# Shaping a nanobody against a putative serine hydrolase

The target is a putative serine hydrolase from the FCB group, possibly one domain of the full protein. All structures here are computed, and every effect comes from comparing predicted interfaces rather than from measurement.

Target sequence: MQRITLPRTTQAASARPAPSASAAAGTSPTMVFLHESLGCIETWREFPAFLAEAAGLDAIVYDRLGYGLSAPMPDTPRGLDYLHIEAERLFRLLDILGIGEVVLFGHSDGGSIALLAAAMQPQRVRAVITEGAHVFVEEETLEGVRIAQALMAKTDLPVRLARYHGDKVARLTAAWIDTWLSPGFRDWNIETSLRAARCPALIIQGEADEYGTPAQVEAIVKGWGGTAEALLLPGARHTPHREATKAVMAATTAFLATALA

Starting nanobody: QVKLQQSGGGLVQPGGSLRLSCAASESSFSFYFMGWYRQAPGNQRELVATISPTGRTYYADSVKGRFTISRDNAKNTVYLQMNNLEPGDTAVYYCNLDQSVGSFLLDSYWGQGTQVTVSS

Co-folded model of the target and the binder:
Amino acid sequence: MQRITLPRTTQAASARPAPSASAAAGTSPTMVFLHESLGCIETWREFPAFLAEAAGLDAIVYDRLGYGLSAPMPDTPRGLDYLHIEAERLFRLLDILGIGEVVLFGHSDGGSIALLAAAMQPQRVRAVITEGAHVFVEEETLEGVRIAQALMAKTDLPVRLARYHGDKVARLTAAWIDTWLSPGFRDWNIETSLRAARCPALIIQGEADEYGTPAQVEAIVKGWGGTAEALLLPGARHTPHREATKAVMAATTAFLATALA
Amino acid sequence: QVKLQQSGGGLVQPGGSLRLSCAASESSFSFYFMGWYRQAPGNQRELVATISPTGRTYYADSVKGRFTISRDNAKNTVYLQMNNLEPGDTAVYYCNLDQSVGSFLLDSYWGQGTQVTVSS
């Protein structure tokens, strides 16, 4: 498994990780993990390595620009297209690394990026797995973001996040909170984009998810251009790979065995 | 450090009712998810109900329509009203305060446990 941090936007990452067995692009896809709106490589813990080994795939995890040990976010404000821009950055990274085809595992807004990437370059994405992905804004989503805003102001959450993101915490949290609470983002919707995707998808959500209702899963499955299957996990919230690890591992490995056959 | 003090519970006949309470020593209580879990002997701890900071609830299928979770943010307290109890509800019940924010998982705190026994 390769761990990738990004330099400033116009320069190629210094991508000299340990040698990888995936030098023959196009024979086996590489699994790529897309972290959530407060995440980074470290917040995945061991899950990417365990899943990649179970699936028999080479894997990469990376800190998105502005997160973890990657360079800070650009000064450009986020707009309705910021998740498309993140998908474009993913493809530039894959091109630099010489990676042809991928399997995407995305969490929360990383799940939204995975869905968009599969629609934008359907020939490159062999399968998509998402956890708690969004395709539109719900009132539940807004309420959760408002709670996070209050916690940033009133608790030690900024100090806890700084252990992972250093001095980038204020910028990355404001980028998430200000964008999703903005009037302009209330109409954000990527459902129609999903029709262009061709690969199989596994759409996972906890039944107790505080940031979205099953309407997200229904919309993704209905709008997906390829085959899509849903997995609603009883008792799980917004992070199923931590809260129901065995179920996520079993479902994902079974799904990939079929999707990549 | 968060402390959760549970009260309520006990022995009840099938069809009876109990109310569990859990008081938190956390000044930011109103911003966190609260939950009730239960553990019968030989089983893993399982989720019973959760309640968001704003009052949105989730219930396990086995308790829907019988159990009600509620909170009083002014008293830093969460409740579980358990009606129409069945022998299968026999377990130790634990309250939970979860400091996780969105997808960012943080510390989770647990009460000491309260025995609920449903038998004739």

Numbering runs sequentially along each chain, without an antibody scheme.

The nanobody engages through all three binding loops. Phe31 and Tyr32 in CDR1 rest against a target helix around Leu151, while CDR2 reaches from the target's Glu140 to Gly235. In CDR3, Phe104 nestles among the target's Thr43, Leu157, Leu161 and Tyr164, and Asp98 and Asp107 form salt bridges with its Arg237 and Arg160, respectively.

## 1. Tyr32Ile

After Tyr32Ile, the binder is predicted to hold the target more loosely than the starting design does. The CDR1 tyrosine lies against the target's Leu151, whereas isoleucine finds no lasting partner. It is hydrophobic but probably too short, and Tyr32 stays.

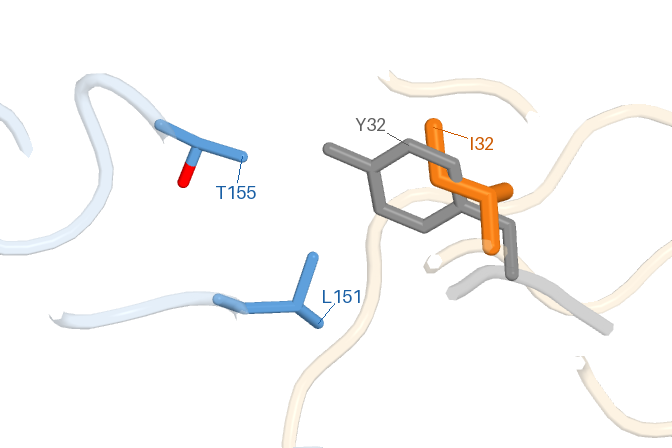
Tyr32Ile beside the target's Leu151 and Thr155, with the old side chain gray, the new one orange and target residues blue. The close-ups each come from a single predicted structure, whose polar contacts are dashed; the text counts only contacts that most of the models share.

## 2. Thr50Tyr, Arg56His and Phe104Asn

This candidate combines Thr50Tyr, Arg56His and Phe104Asn, and it is expected to bind worse. Tyr50 reaches the target's Arg237, but His56 loses arginine's hydrogen bonds to the backbone of target residues Asp209 and Glu210. Small, polar Asn104 gives up phenylalanine's hydrophobic contacts. Either loss could outweigh the gain, and none of the changes is kept.

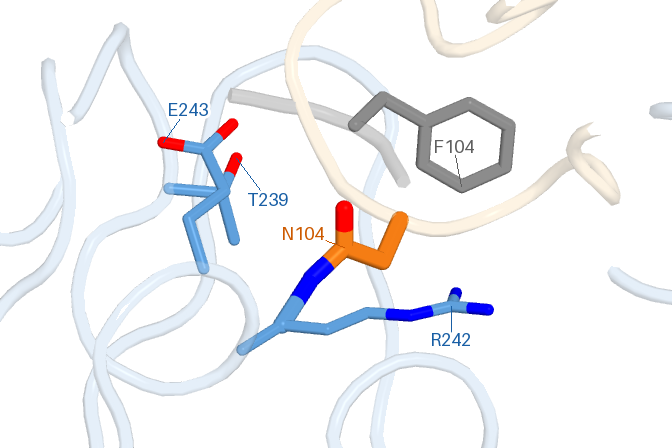
Phe104Asn with the target's Thr239, Arg242 and Glu243, the old binder overlaid on the new pose.

## 3. Asp98Trp

The predicted outcome of Asp98Trp is a gain in binding. This CDR3 position surrenders its salt bridge with the target's Arg237, but tryptophan still leans on that arginine and hydrogen-bonds to Glu210. The binder's Ser52 and Thr54 also gain hydrogen bonds to the target's Glu143, so the benefit may be partly indirect. This candidate becomes the running best.

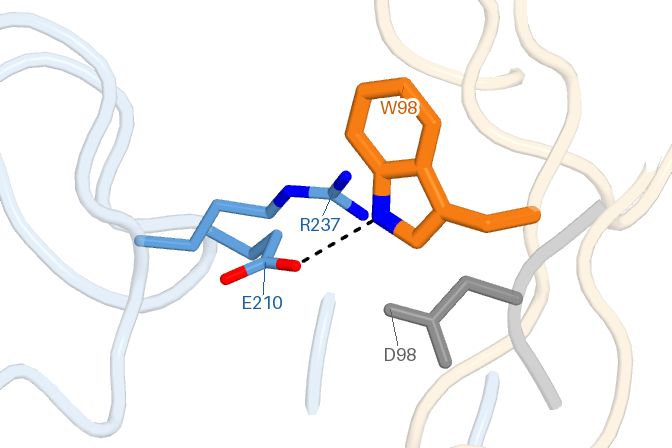
Asp98Trp beside the target's Glu210 and Arg237.

## 4. Ser52Phe

With Ser52Phe, modelled affinity rises. The CDR2 serine's hydrogen bond to the target's Glu143 gives way to a ring lying against Glu210, a reminder that glutamate offers a nonpolar stem as well as a charge. Trp98 loses its bond to Glu210, while the binder's Tyr58 regains one to the target's Gly235 backbone. Phe52 joins Trp98 in the running best.

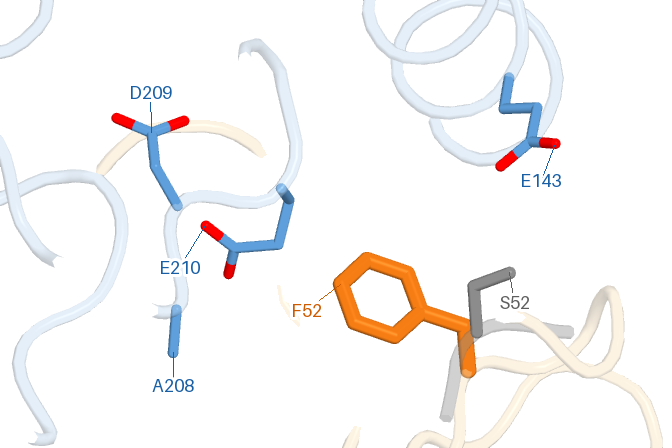
Ser52Phe among the target's Glu143, Ala208, Asp209 and Glu210.

## 5. Ser100Arg

After Ser100Arg, the computed grip is looser than that of the running best. Serine in CDR3 hydrogen-bonds to the target's Glu210, while arginine loses that bond and sits near the like-charged Arg237. Repulsion may contribute, as may the loss of CDR2 bonds to the target's Glu143. Ser100 stays.

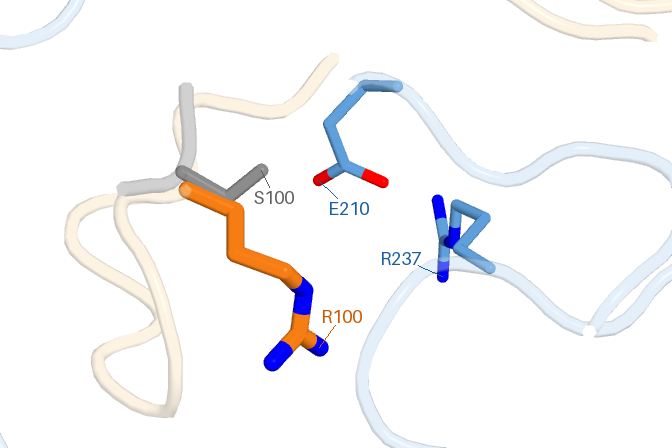
Ser100Arg near the target's Glu210 and Arg237.

## 6. Gly102Met

The Gly102Met variant is predicted to bind far worse. Glycine's backbone hydrogen-bonds to the target's Tyr211, whereas methionine makes no stable contact. Its CDR3 neighbors suffer too: Ser100 lets go of the target's Glu210, and Val101 of Trp176. Methionine seems to unsettle the loop without compensating, so it is dropped.

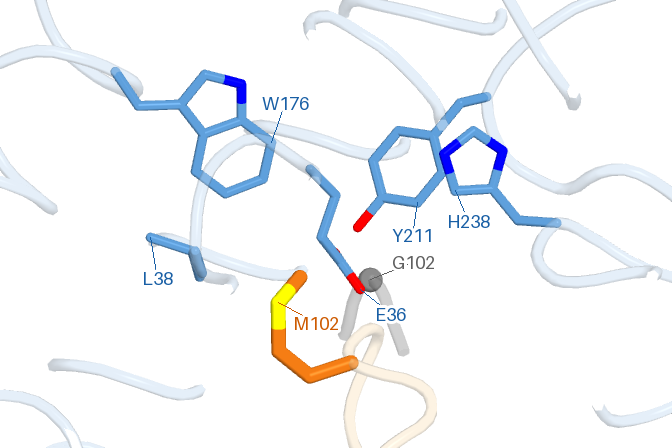
Gly102Met with the target's Glu36, Leu38, Trp176, Tyr211 and His238.

## 7. Thr54Leu

The computed outcome of Thr54Leu is no real change in binding. Leucine still touches the target's Glu143 but lacks threonine's hydrogen bond to it, and the framework's Tyr37 gains a bond to the target's Arg237. The threonine hydroxyl appears dispensable, though with nothing gained, the running best keeps it.

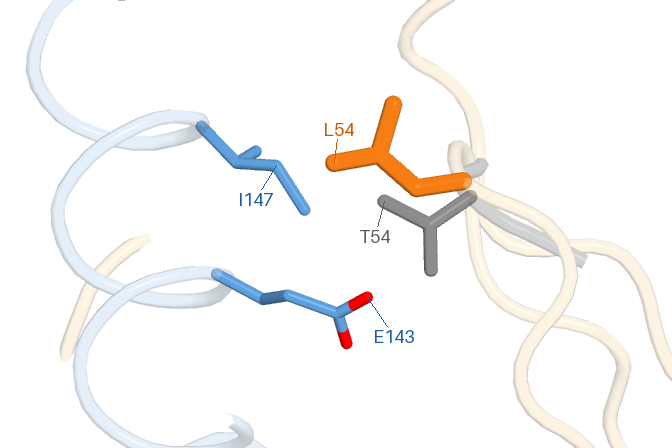
Thr54Leu beside the target's Glu143 and Ile147.

## 8. Gly102Phe

When the binder carries Gly102Phe, its predicted affinity holds about steady. The backbone bond to the target's Tyr211 disappears, but the ring fills a pocket lined by Glu36, Ser37, Leu38, Trp176, Tyr211 and His238. Bulk alone therefore cannot explain methionine's result. The new contacts plausibly just offset the losses, which again include contacts of the binder's Ser100 and Val101. Gly102 stays.

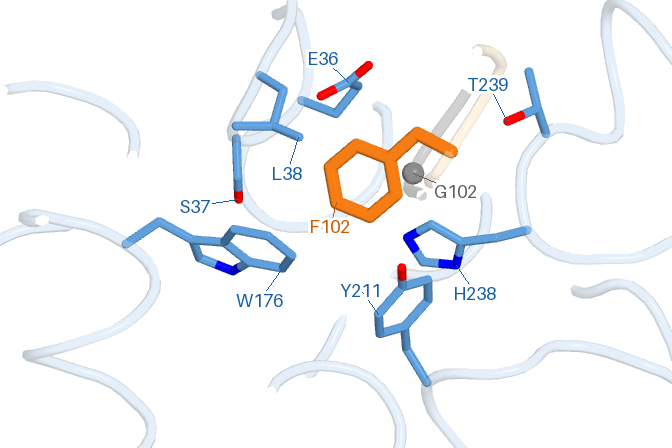
Gly102Phe among the target's Glu36, Ser37, Leu38, Trp176, Tyr211 and His238.

## 9. Ser28Leu, Thr54Leu and Ser100Arg

After Ser28Leu, Thr54Leu and Ser100Arg, the binder is expected to hold on more loosely than the running best. Leu28 only grazes the target's Lys154, and Leu54 remains against Glu143. Arg100 now forms salt bridges with the target's Glu210 and Glu243, so repulsion cannot be a general explanation for its poor showing. Both Arg100 candidates lose the salt bridge from the binder's Arg56 to Glu143, but so does the neutral Gly102Phe. The contacts leave the cause unclear, and all three changes are discarded.

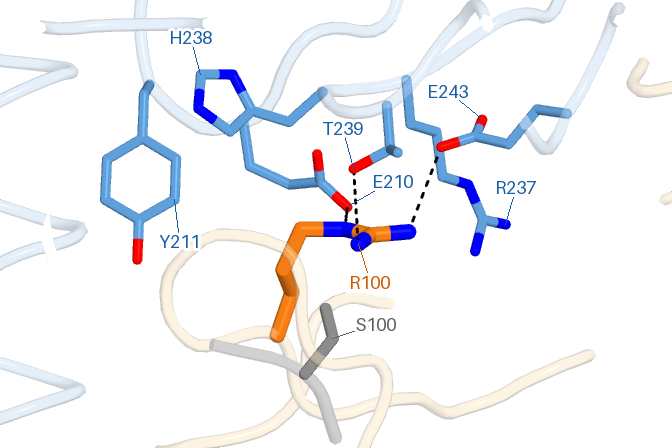
Ser100Arg with the target's Glu210, Tyr211, Arg237, Thr239 and Glu243.

## 10. Phe31Asn, Thr54Asn and Val101Gly

Combining Phe31Asn, Thr54Asn and Val101Gly gives far worse predicted binding, and the binder can no longer be placed reliably. In the running best, Phe31 covers the target's Ala150, Leu151 and Lys154, Thr54 bonds to Glu143, and Val101 sits among Leu38, Ala148, Leu151, Leu157 and Trp176. Removing two hydrophobic anchors is a likely cause, though no single change can be blamed. None is kept.

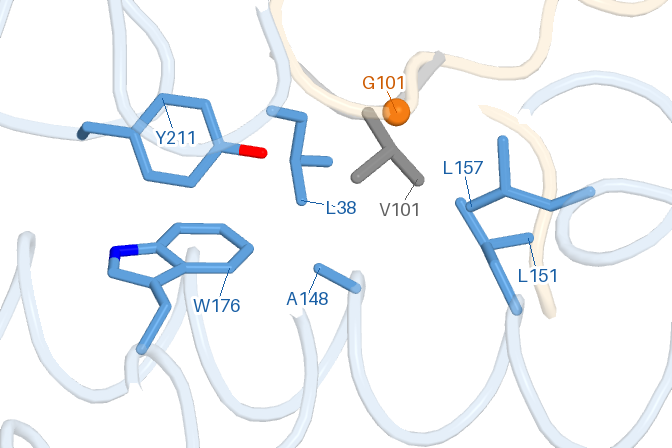
Val101Gly with the target's Leu38, Ala148, Leu151, Leu157 and Trp176.

## 11. Phe104Glu

The modelled outcome of Phe104Glu is a large loss of binding. Glutamate forms a salt bridge with the target's Arg160 and a hydrogen bond with Tyr164, but abandons Leu38, Thr43, Leu157 and Leu161, and the binder shifts position. Polar bonds apparently cannot replace a ring in this leucine-rich patch. Phe104 stays.

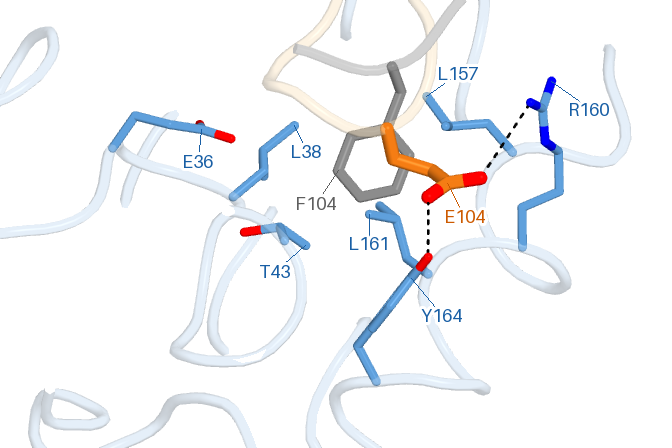
Phe104Glu near the target's Leu38, Thr43, Leu157, Arg160, Leu161 and Tyr164.

## 12. Phe31Tyr, Trp98Asp and Ser103Gly

With Phe31Tyr, Trp98Asp and Ser103Gly, predicted affinity rises. Tyr31 keeps phenylalanine's contacts and adds the target's Ile147, while Asp98 restores the original salt bridge with Arg237. Gly103 sheds most of serine's contacts but retains a backbone bond to the target's Glu36. The credit cannot be divided, so this does not show that aspartate beats tryptophan. All three enter the running best alongside Phe52.

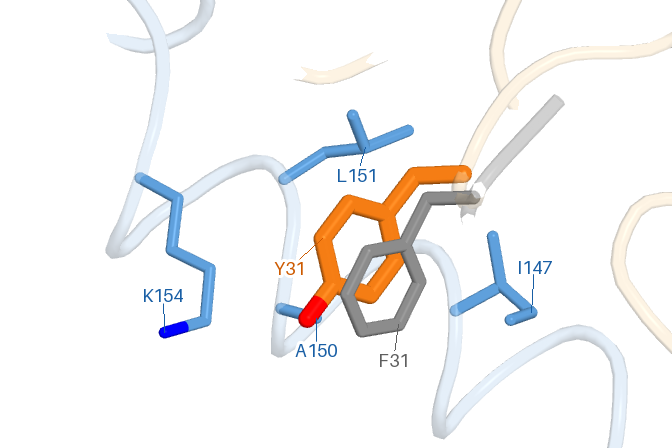
Phe31Tyr against the target's Ile147, Ala150, Leu151 and Lys154.

## 13. Tyr31Arg

After Tyr31Arg, the modelled hold is looser than that of the running best. Tyrosine spans the target's Ile147, Ala150, Leu151 and Lys154, whereas arginine touches only the like-charged lysine. Lost hydrophobic contact and repulsion probably both count. Tyr31 stays.

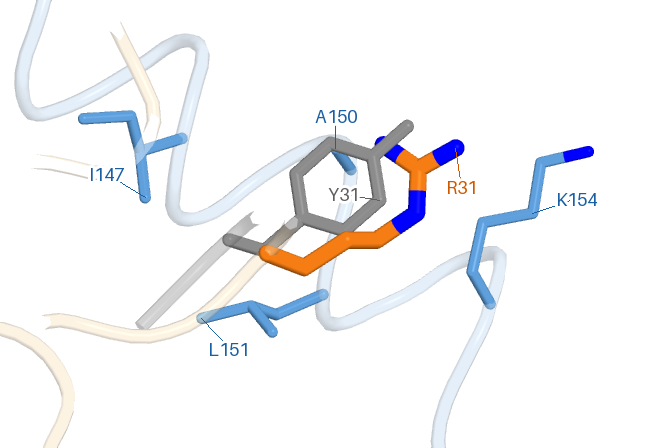
Tyr31Arg beside the target's Ile147, Ala150, Leu151 and Lys154.

## 14. Phe52Met

The Phe52Met variant is expected to bind about the same. Methionine keeps the contact with the target's Glu210 and trades Ala208 for Glu143. A sizeable nonpolar side chain seems to suffice here, aromatic or not. The running best keeps Phe52.

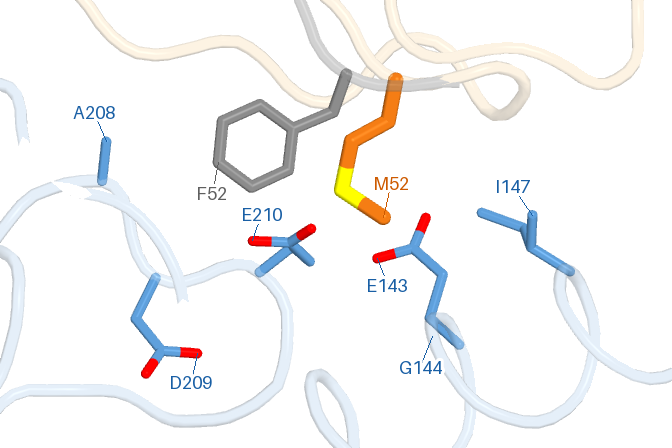
Phe52Met among the target's Glu143, Ala208, Asp209 and Glu210.

## 15. Tyr31Lys, Tyr32Lys and Gly102Met

The predicted outcome of Tyr31Lys, Tyr32Lys and Gly102Met is a large loss of binding. Lys31 merely brushes the target's Ile147 and Lys154, and Lys32 loses Leu151. Met102 this time enters the pocket around the target's Trp176, though without glycine's bond to Tyr211. Losing both CDR1 rings probably hurts, but Met102 was also costly alone, so the cause is unresolved. The changes are discarded.

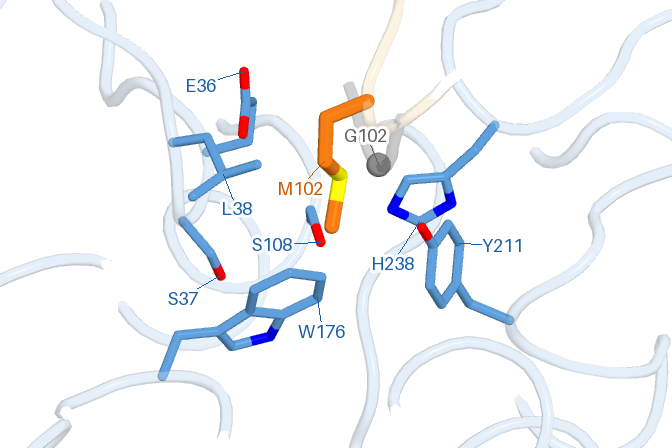
Gly102Met among the target's Glu36, Leu38, Trp176, Tyr211 and His238.

## What this target asks of a binder

The overall best is candidate 12, which differs from the start by Phe31Tyr, Ser52Phe and Ser103Gly. It is predicted to bind far better than the starting design, with a confidently modelled interface.

Final sequence: QVKLQQSGGGLVQPGGSLRLSCAASESSFSYYFMGWYRQAPGNQRELVATIFPTGRTYYADSVKGRFTISRDNAKNTVYLQMNNLEPGDTAVYYCNLDQSVGGFLLDSYWGQGTQVTVSS

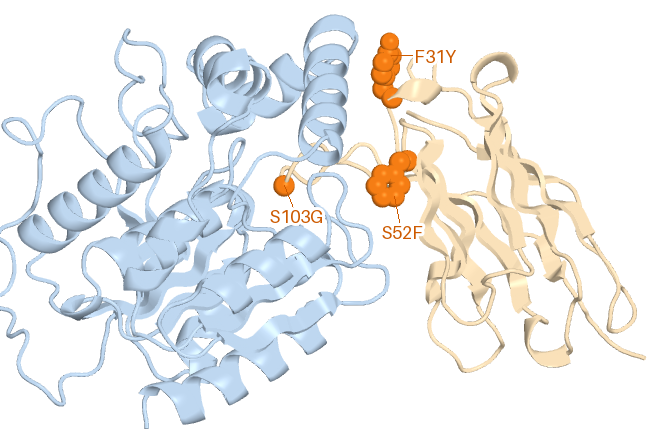
The whole final complex, with the target pale blue, the binder pale orange and side chains that differ from the start as orange spheres.

The predictions favor aromatic rings at binder positions 31 and 32, against the target's Leu151 helix, and at 104, among Leu38, Leu157, Leu161 and Tyr164. Position 52 suits phenylalanine or methionine beside the target's Glu210. Val101 adds hydrophobic contact, although it was never changed alone.

Around these anchors, the best model pairs the binder's Arg56, Asp98 and Asp107 with the target's Glu140, Arg237 and Arg160, respectively, while Tyr58 bonds to Glu207 and Gly235. Glycines at 102 and 103 supply backbone hydrogen bonds. There is some latitude: position 98 also works with tryptophan, 54 with leucine and 102 with phenylalanine.

The predictions disfavor positive charge at 31, isoleucine at 32, arginine at 100, methionine at 102 and, strongly, glutamate at 104. New salt bridges did not make up for what those candidates lost, so the predicted advantage lies with keeping the target's hydrophobic patches covered.